The target was an N-acetyltransferase from Sphaerotilaceae, possibly a single domain of the protein: MNPPVQHNPDQNRFECSLQGALALCQYRRRDGGVDFVHTEVPEALSGQGVAAAMVRQALEWARSEGLSVRPLCSYVASYMRRHPETQDLLERGA

The starting binder was an antibody Fv, made of heavy and light variable domains: VH: EVQLLESGGDLIQPGGSLRLSCAASGVTLSGYEMSWVRQAPGKGLEWVSIIYTDGYTDYADSVKGRFTISRDNSKNTLYLQMHSLRAEDTAVYYCARDSSKDGFGVWGKGTTVTVSS VL: DIVMTQSPSFLSASVGDRVTITCRASQGVFPLLAWYQQKPGKAPKLLIQATDTLASGVPSRFSGSGSGTEFTLTISSLQPEDFATYYCQQYLSIPLTFGQGTKVEIK

Structure prediction before any mutation:
């Protein structure tokens, strides 16, 4: 199942428009990095894998852009905890 | 007001079994990630297990295969089933509301498990 | 596992002192680092989340900072009610891990 995720760079978000409802994953750019600040999935779209699809594509985009990630919303933080291969995107102390 | 109350701690012999309960009020547990954290006498905090909102679970290596976390949504209660208990499992056990973004914001009062011959 | 190391393990200070506790992670965890206060016989209480954000109801004399692998908790003017044990905790990666604790005693 592949929810139709689109990147809306003018609004600094990834989004999924489906069944007349809009889910979003909002970010904020910073120098060399990106903060994911809010993820919202309307109840009408819940249980369809929409949040995971948006977050996966957002993190793939951050990697392709060479951006470090701060997971400042609970969906992105939980996703990264459960997907350790994404954790190299975080700022490192070394 | 969110409150968590643990029960089921006891004095038990090595090899024994116990089930801990964490009753919640002011919150529906199924909407949150929930963890068990323990503290041996005079020692620091050790995370034990988590159950996620979708039912996925994780465990510390020290308890894998011996402990099972679960929840009963009809009773709004979190459980920790413990088998093959060892002396090093002696601790106060806390349940806590986990947040991947915010850490452990709500803790129960704890229940004491003592494993001794 | 991400090892969390606190320094110092123990300190003694006077009311009014500025107290700084350091926490080092064996790999990067920023910003998913919390600080807890625990008094004897009580459950831990969340003080700081996300490295530098005060939890609700926590006095402003508490502050957190850090990045990468190095983090600090600062109490700007120690009060009698602040004697306790303090723990840092990373909550990025399973297993979730705590520092060994820093016991703060009032002189």
């Amino acid at each position: 199942m592949n929810p139709p995720v689109q990147h809306n760079p003018d609004q600094n978000r990834f989004e999924c428009s489906l069944q007349g409802a809009l889910a979003l994953c909002q970010y904020r750019r910073r120098d060399g990095g990106v903060d994911f600040v809010h993820t919202e999935v309307p109840e009408a779209l819940s249980g369809q894998g929409v949040a995971a699809a948006m977050v996966r594509q957002a993190l793939e985009w951050a990697r392709s852009e060479g951006l470090s990630v701060r997971p400042l919303c609970s969906y992105v933080a939980s996703y990264m905890r459960r997907h350790p291969e994404t954790q190299d995107l975080l700022e490192r102390g070394a | 007001e969110v409150q968590l109350l643990e029960s089921g701690g006891d004095l038990i012999q090595p090899g024994g079994s116990l089930r801990l309960s964490c009753a919640a009020s002011g919150v529906t547990l199924s909407g949150y990630e929930m963890s068990w954290v323990r503290q041996a006498p005079g020692k620091g905090l050790e995370w034990v297990s988590i159950i996620y909102t979708d039912g996925y679970t994780d465990y510390a290596d020290s308890v894998k295969g011996r402990f099972t976390i679960s929840r009963d949504n009809s009773k709004n209660t979190l459980y920790l089933q413990m088998h093959s208990l060892r002396a090093e499992d002696t601790a106060v056990y806390y349940c806590a509301r986990d947040s991947s973004k915010d850490g452990f914001g709500v803790w129960g009062k704890g229940t004491t498990v003592t494993v001794s011959s | 596992d991400i090892v969390m190391t606190q320094s110092p393990s123990f300190l003694s200070a006077s009311v009014g002192d500025r107290v700084t506790i350091t926490c080092r992670a064996s790999q990067g965890v920023f910003p998913l680092l919390a600080w807890y206060q625990q008094k004897p016989g009580k459950a831990p209480k969340l003080l700081i989340q996300a490295t530098d954000t005060l939890a609700s109801g926590v006095p402003s004399r508490f502050s957190g900072s850090g990045s990468g692998t190095e983090f600090t908790l600062t109490i700007s003017s120690l009060q009698p009610e602040d004697f306790a044990t303090y723990y840092c905790q990373q909550y990025l990666s399973i297993p979730l891990t705590f520092g060994q604790g820093t016991k703060v005693e009032i002189k």

The site centered on a helical stretch of the target bearing Ser74, Ala77, Ser78, Arg81 and Arg82. Heavy Asp98 formed a salt bridge with Arg81, heavy Asp54 formed one with Arg82, and heavy Glu33 hydrogen-bonded to Ser78. The light chain also lay against Arg81, and it covered the neighboring Arg70, Pro71, Gln87 and Leu90. Here, antibody residues are labeled heavy or light, and unlabeled residues belong to the target. Numbering runs sequentially along each chain.

All structures and all effects on binding were computed, not measured. Each variant was compared with its parent, the best design up to that point.

Changing heavy aspartate 98 to asparagine, in CDR-H3, was predicted to diminish binding. Asparagine has nearly the shape of aspartate but lacks the charge that paired with Arg81. The variant could not be placed reliably on the target, so its contacts were unknown, but this parent may have depended on that salt bridge.

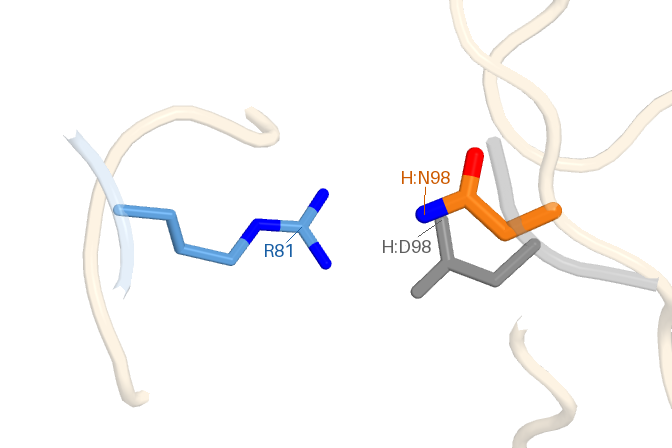
Heavy aspartate 98 to asparagine near Arg81, with the variant laid onto the parent's pose, the old side chain in gray, the new one in orange and the target in blue. Here and below, any dashes link polar atoms that lie close in one sampled model; the text follows the consensus of the predictions, so the two can differ.

A variant combining heavy tyrosine 52 to leucine with light proline 31 to tyrosine was computed to be unfavorable. In CDR-H2, the tyrosine had rested against both Arg81 and Arg82, whereas the leucine kept only Arg82. In CDR-L1, the new tyrosine gave up the proline's contact with Arg70 and merely grazed Pro71. A hydrogen bond gained between heavy Asp54 and Tyr75 apparently did not make up for the thinner packing.

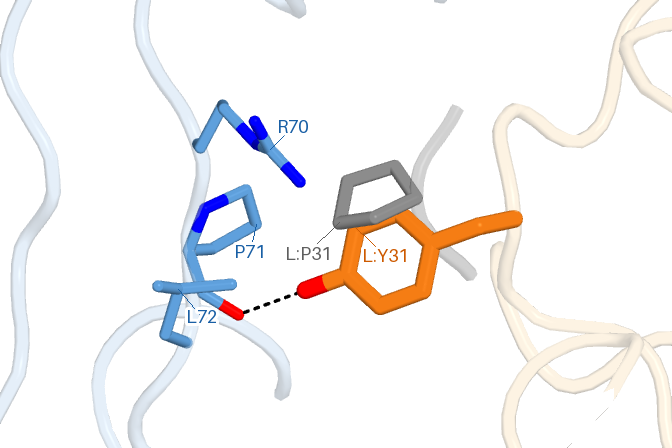
Light proline 31 to tyrosine, with Arg70, Pro71 and Leu72.

Substituting light leucine 92 to tyrosine, in CDR-L3, was expected to reduce affinity greatly. The leucine had nestled against Gln87 and Leu90. No trustworthy complex emerged for the variant, so it is only an inference that the long, rigid ring fitted this spot less well than a branched aliphatic group.

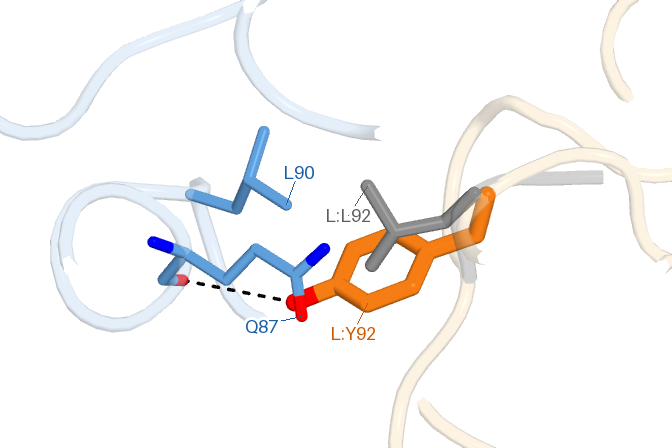
Light leucine 92 to tyrosine, with Gln87 and Leu90.

With heavy aspartate 54 to asparagine and light glycine 28 to leucine, the antibody was predicted to bind far worse. The first substitution removed the charge facing Arg82 in CDR-H2. The second added bulk in CDR-L1, where glycine had only brushed Arg92. Either could have been responsible, and the modeled pose was too uncertain to distinguish them.

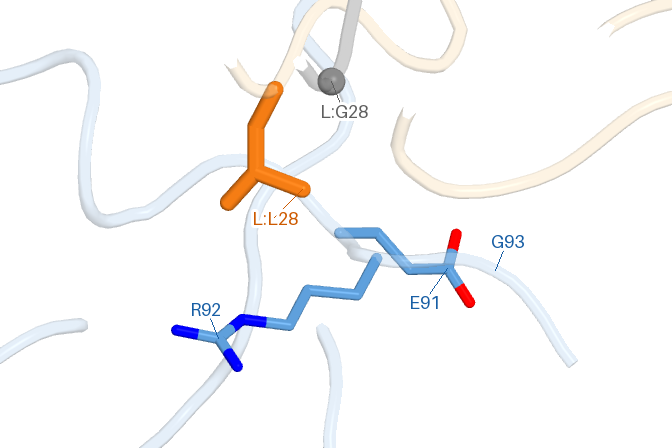
Light glycine 28 to leucine, with Glu91, Arg92 and Gly93.

Heavy serine 100 to glutamate, in CDR-H3, was predicted to boost binding. The serine had sat against Ala77 and Ser78, while the glutamate made a main-chain hydrogen bond to the backbone of Ser74. Heavy Asp102 also settled against Ser74, and heavy Tyr52 traded Arg81 for Ser78. Meanwhile heavy Lys101 loosened from Leu72, and heavy Asp98 lost its salt bridge to Arg81. Because the new bond involved backbone atoms, the benefit may have come from reseating the loop. This variant became the parent.

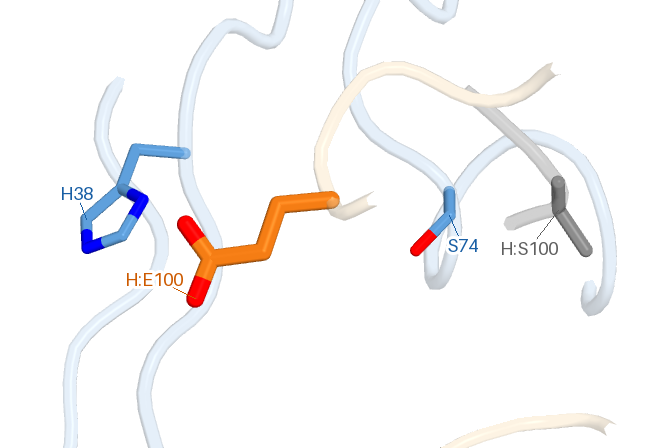
Heavy serine 100 to glutamate, with His38 and Ser74, and the old binder laid onto the new pose.

The combination of heavy lysine 101 to phenylalanine, heavy aspartate 102 to glycine and light phenylalanine 30 to tyrosine was expected to enhance affinity. Heavy Phe101 touched the target as lightly as the lysine had, now skimming Val37, Leu72 and Ser74. Heavy Gly102 kept little of the aspartate's contact with Ser74. The clearest gain was in CDR-L1, where light Tyr30 still lay against Arg70, added a hydrogen bond to it and reached Glu91 and Gly93. A tyrosine can offer arginine both a ring and a hydroxyl, although its share of the benefit was not isolated. All three substitutions were carried forward.

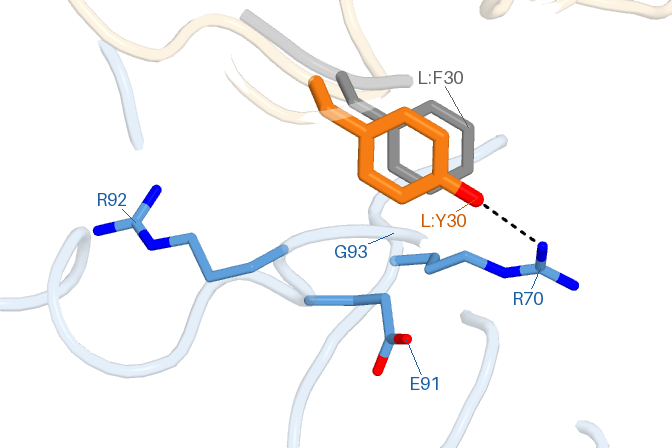
Light phenylalanine 30 to tyrosine, with Arg70, Glu91, Arg92 and Gly93.

Heavy tyrosine 56 to histidine, together with light proline 31 to asparagine, made the antibody much less likely to bind, by the model. The histidine in CDR-H2 stayed against Arg82, but the asparagine left Arg70 and Pro71 for Leu72, and the whole pose shifted. Light Tyr30 exchanged its hydrogen bond to Arg70 for one to the Glu91 backbone, and heavy Glu100 lost its backbone bond to Ser74. Proline restricts a loop's shape, so its removal may have contributed to the slippage.

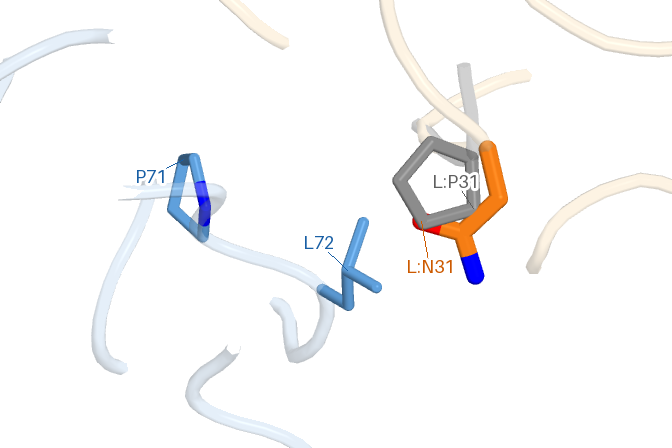
Light proline 31 to asparagine, with Pro71 and Leu72, and the old binder laid onto the new pose.

Pairing heavy aspartate 98 to isoleucine with heavy phenylalanine 104 to methionine, both in CDR-H3, was computed to be favorable. Heavy position 98 only grazed Ser74 before and after, and heavy position 104 had no stable contact in either form. Elsewhere, heavy Glu33 gained a hydrogen bond to Ser74 and light Pro31 reached Leu72, while backbone bonds from heavy Ser99 and heavy Glu100 to Ser74 dropped away. The effect therefore seemed indirect. Unlike in the starting design, the aspartate no longer paired with Arg81, which may explain why it could now be spared. Both substitutions entered the parent.

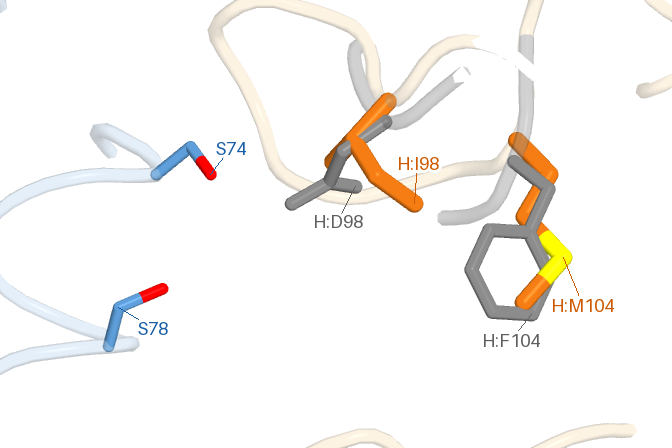
Heavy aspartate 98 to isoleucine and heavy phenylalanine 104 to methionine, with Ser74 and Ser78.

A variant carrying heavy phenylalanine 101 to tyrosine and light leucine 92 to arginine was predicted to bind worse. The added hydroxyl left the faint contacts with Val37, Leu72, Cys73 and Ser74 unchanged. The arginine kept Leu90 but lost Gln87, suggesting that a long, charged side chain covered this patch less well than leucine.

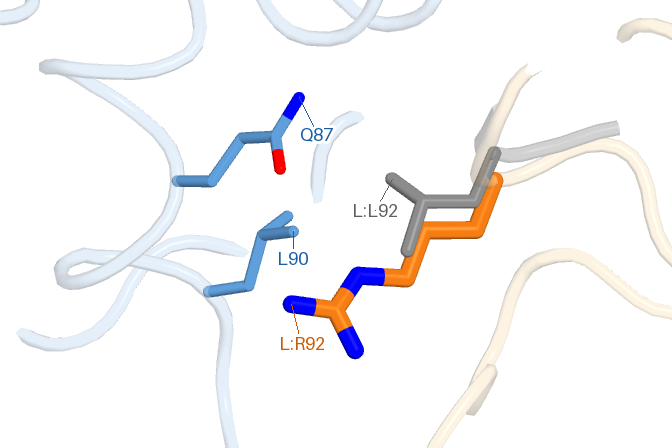
Light leucine 92 to arginine, with Gln87 and Leu90.

Heavy tyrosine 56 to aspartate, heavy serine 99 to alanine and heavy glycine 102 to glutamate were together predicted to diminish binding sharply. Heavy Asp56 replaced ring packing on Arg82 with a salt bridge, and heavy Ala99 stayed at the fringe of Ser74. Heavy Glu102 pressed against Ser74 and Ala77, bonded to the Ser78 backbone and paired with Arg81. However, heavy Glu33 lost Ser74, light Pro31 lost Leu72 and light Leu32 lost Ala77. Charged groups must shed water to enter an interface, and these new pairs may not have repaid that cost or the disturbance around them.

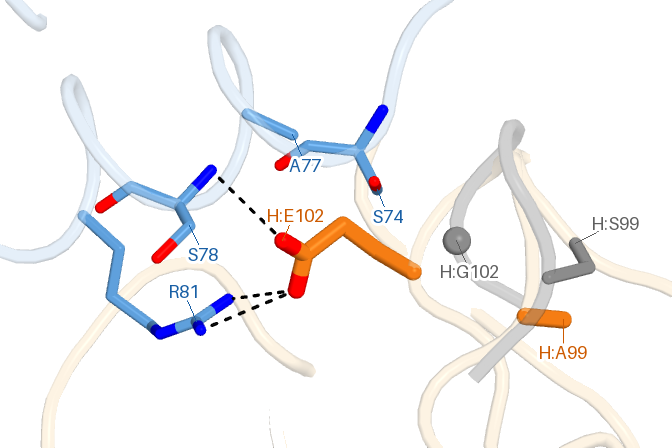
Heavy glycine 102 to glutamate and heavy serine 99 to alanine, with Ser74, Ala77, Ser78 and Arg81.

Combining heavy isoleucine 50 to serine with light tyrosine 91 to leucine was expected to reduce affinity. The serine, in CDR-H2, lost the isoleucine's marginal contact with Arg81. The leucine, in CDR-L3, preserved the backbone hydrogen bond to that arginine. Heavy Glu33 gained a salt bridge to Arg81 but released Ser74, and the light chain loosened from Arg70 and Leu90. The smaller side chains may have given the neighboring loops less support.

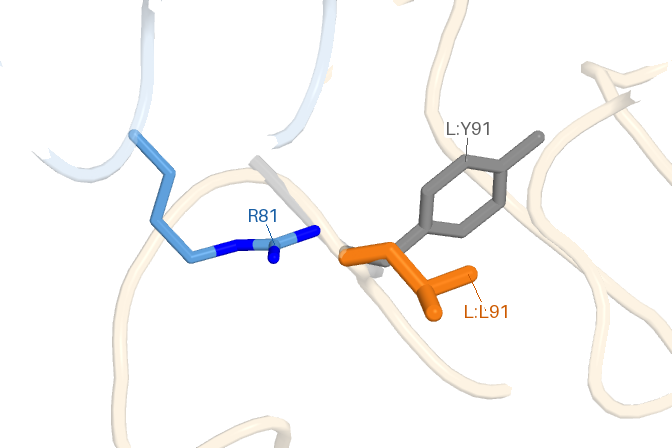
Light tyrosine 91 to leucine, with Arg81.

Heavy glycine 102 to alanine plus light leucine 92 to glutamate was computed to be strongly unfavorable. The alanine met Ser74 more firmly than glycine had, but the bond from heavy Glu33 to Ser74 and the contact from light Leu32 to Ala77 both disappeared. The glutamate, like arginine before it, retained Leu90 and lost Gln87. Neither charge seemed to suit that patch, though each had been tried alongside another substitution.

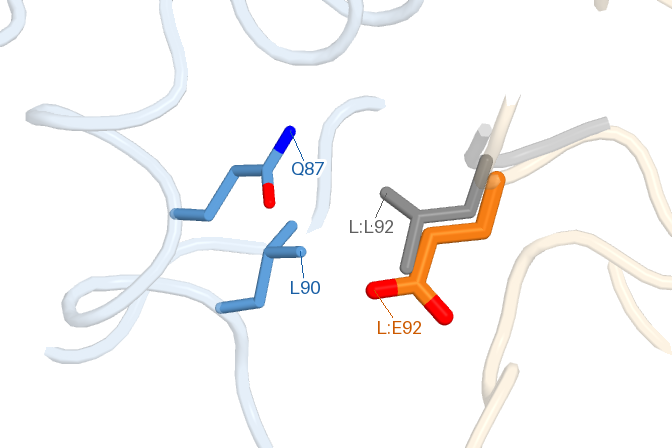
Light leucine 92 to glutamate, with Gln87 and Leu90.

With heavy glycine 102 to asparagine and light proline 31 to leucine, the antibody was less likely to bind, by the model. The asparagine lay against Ser74 and Ala77 and hydrogen-bonded to Ser78, Arg81 and the Ser74 backbone, yet heavy Glu33 again lost Ser74. The leucine held only Arg70, abandoning Pro71 and Leu72, and light Tyr30 moved from Arg70 toward Leu90 and Arg92. New bonds in one place apparently failed to offset established contacts lost in others.

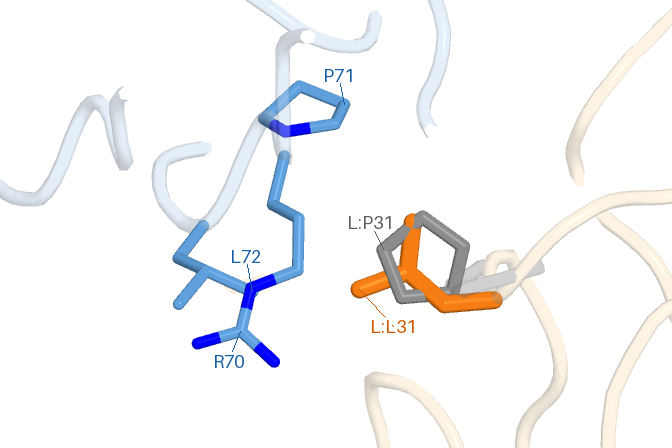
Light proline 31 to leucine, with Arg70, Pro71 and Leu72.

Heavy isoleucine 50 to phenylalanine was predicted to leave binding about the same. The ring only skimmed Arg81, just as the isoleucine had, so the extra bulk seemed to be accommodated without adding useful contact. The parent kept its isoleucine.

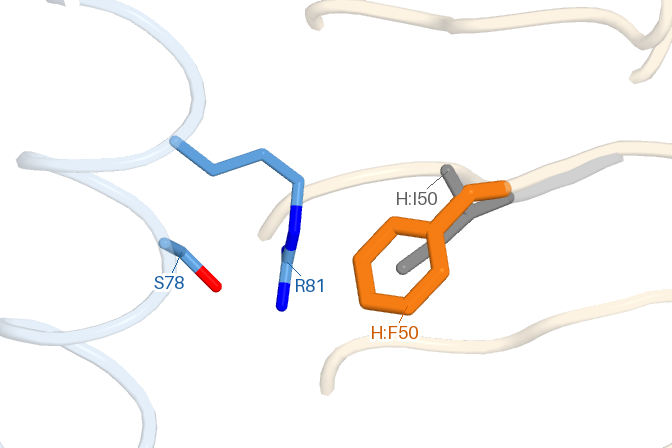
Heavy isoleucine 50 to phenylalanine, with Ser78 and Arg81.

Light leucine 32 to serine, in CDR-L1, was expected to reduce affinity substantially. Leucine had sat snugly against the nonpolar Pro71 and Ala77, which the short, polar serine hardly reached. Heavy Ser99 and heavy Glu100 gained backbone bonds to Ser74 as heavy Glu33 lost its hold there. Since this substitution was made alone, it gave good grounds to infer that the hydrophobic contact mattered.

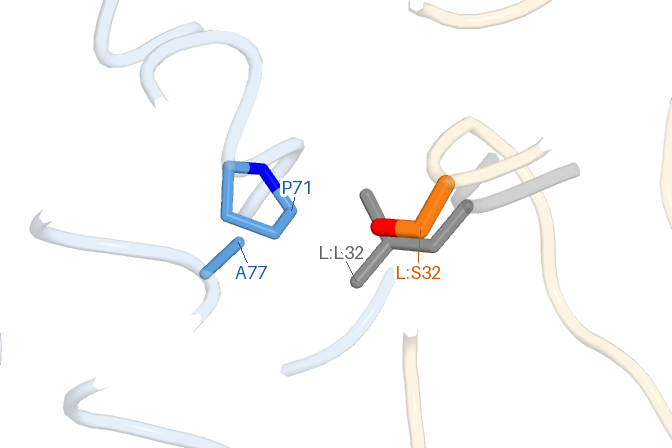
Light leucine 32 to serine, with Pro71 and Ala77.

The variant with light proline 31 to aspartate was predicted to bind far worse. The aspartate formed a salt bridge with Arg70 in place of the proline's packing across Arg70, Pro71 and Leu72. Light Tyr30 lost its hold on Arg70, and light Leu32 came away from Ala77. Fresh contacts from heavy Glu100 to His38 and from light Tyr30 to Leu90 did not compensate. Consistent with the other substitutions here, proline seemed to supply both a close fit and a loop shape that positioned its neighbors.

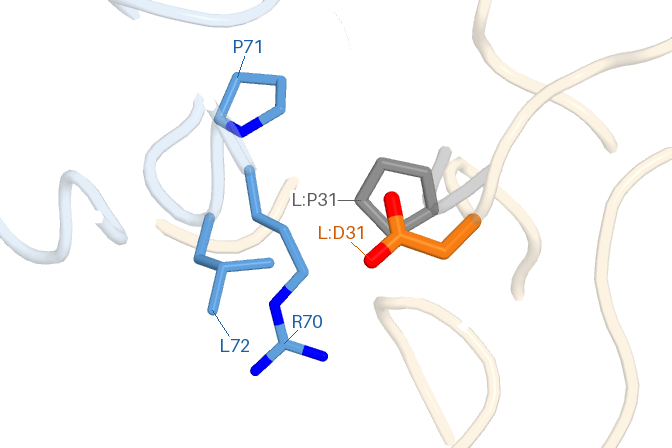
Light proline 31 to aspartate, with Arg70, Pro71 and Leu72.

Heavy isoleucine 50 to tyrosine was computed to be roughly neutral. The tyrosine extended toward Ser74 and Ser78 as well as Arg81, but all of these contacts were faint. This position appeared to tolerate large side chains without rewarding them, and the parent was retained.

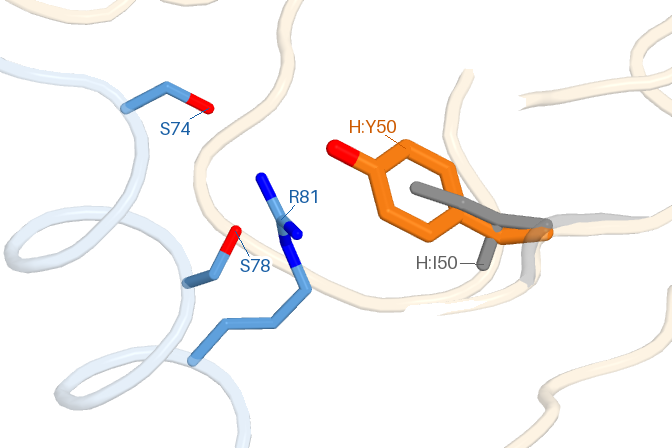
Heavy isoleucine 50 to tyrosine, with Ser74, Ser78 and Arg81.

Heavy tyrosine 52 to glutamine was predicted to diminish binding. Glutamine hydrogen-bonded to Arg82 but gave up the ring's packing against Ser78 and Arg82. Once more, Ser74 exchanged heavy Glu33 for the backbones of heavy Ser99 and heavy Glu100. Together with the earlier leucine variant, this suggested that a broad aromatic face served best here.

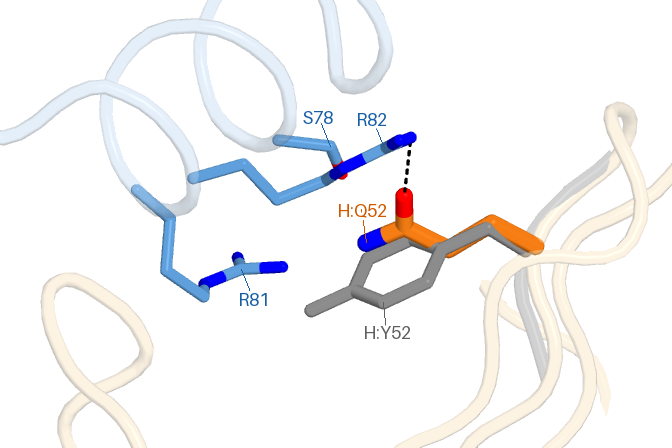
Heavy tyrosine 52 to glutamine, with Ser78, Arg81 and Arg82.

The best design overall carried heavy Ile98, Glu100, Phe101, Gly102 and Met104, along with light Tyr30. Its interface was modeled with confidence, and it was predicted to bind far better than the starting antibody.

Its sequence was: VH: EVQLLESGGDLIQPGGSLRLSCAASGVTLSGYEMSWVRQAPGKGLEWVSIIYTDGYTDYADSVKGRFTISRDNSKNTLYLQMHSLRAEDTAVYYCARISEFGGMGVWGKGTTVTVSS VL: DIVMTQSPSFLSASVGDRVTITCRASQGVYPLLAWYQQKPGKAPKLLIQATDTLASGVPSRFSGSGSGTEFTLTISSLQPEDFATYYCQQYLSIPLTFGQGTKVEIK

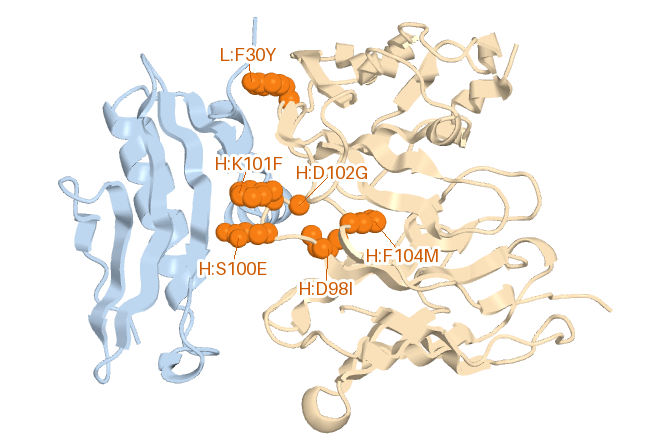
The whole final complex, with the target in pale blue, the antibody in pale orange and the side chains that differ from the start as orange spheres.

On the heavy chain, the predictions favored aromatic rings at heavy Tyr52 and heavy Tyr56 against Arg82, with the acidic heavy Asp54 pairing with its charge. Ser74 and Ser78 were served by hydrogen bonds from heavy Glu33. Heavy Glu100, the only substitution predicted to help when made alone, bonded to His38 and the Ser74 backbone in the final model. Glycine was preferred at heavy position 102, though the alternatives were tried only in combinations, while heavy position 50 accepted either isoleucine or an aromatic ring.

On the light chain, the predictions favored close, largely nonpolar packing. Light Tyr30 offered Arg70 a ring and a hydrogen bond, light Pro31 fitted along Arg70 to Leu72, light Leu32 covered Pro71 and Ala77, and light Leu92 met Gln87 and Leu90. Arg81 was held by the backbone of light Tyr91 and the aliphatic side chains of light Ile94 and light Leu96. The models argued against replacing light Pro31, shrinking light Leu32 to a polar residue, or putting a ring or charge at light position 92. Although this site is rich in arginine, they also disfavored adding salt bridges or hydrogen bonds at the expense of existing packing.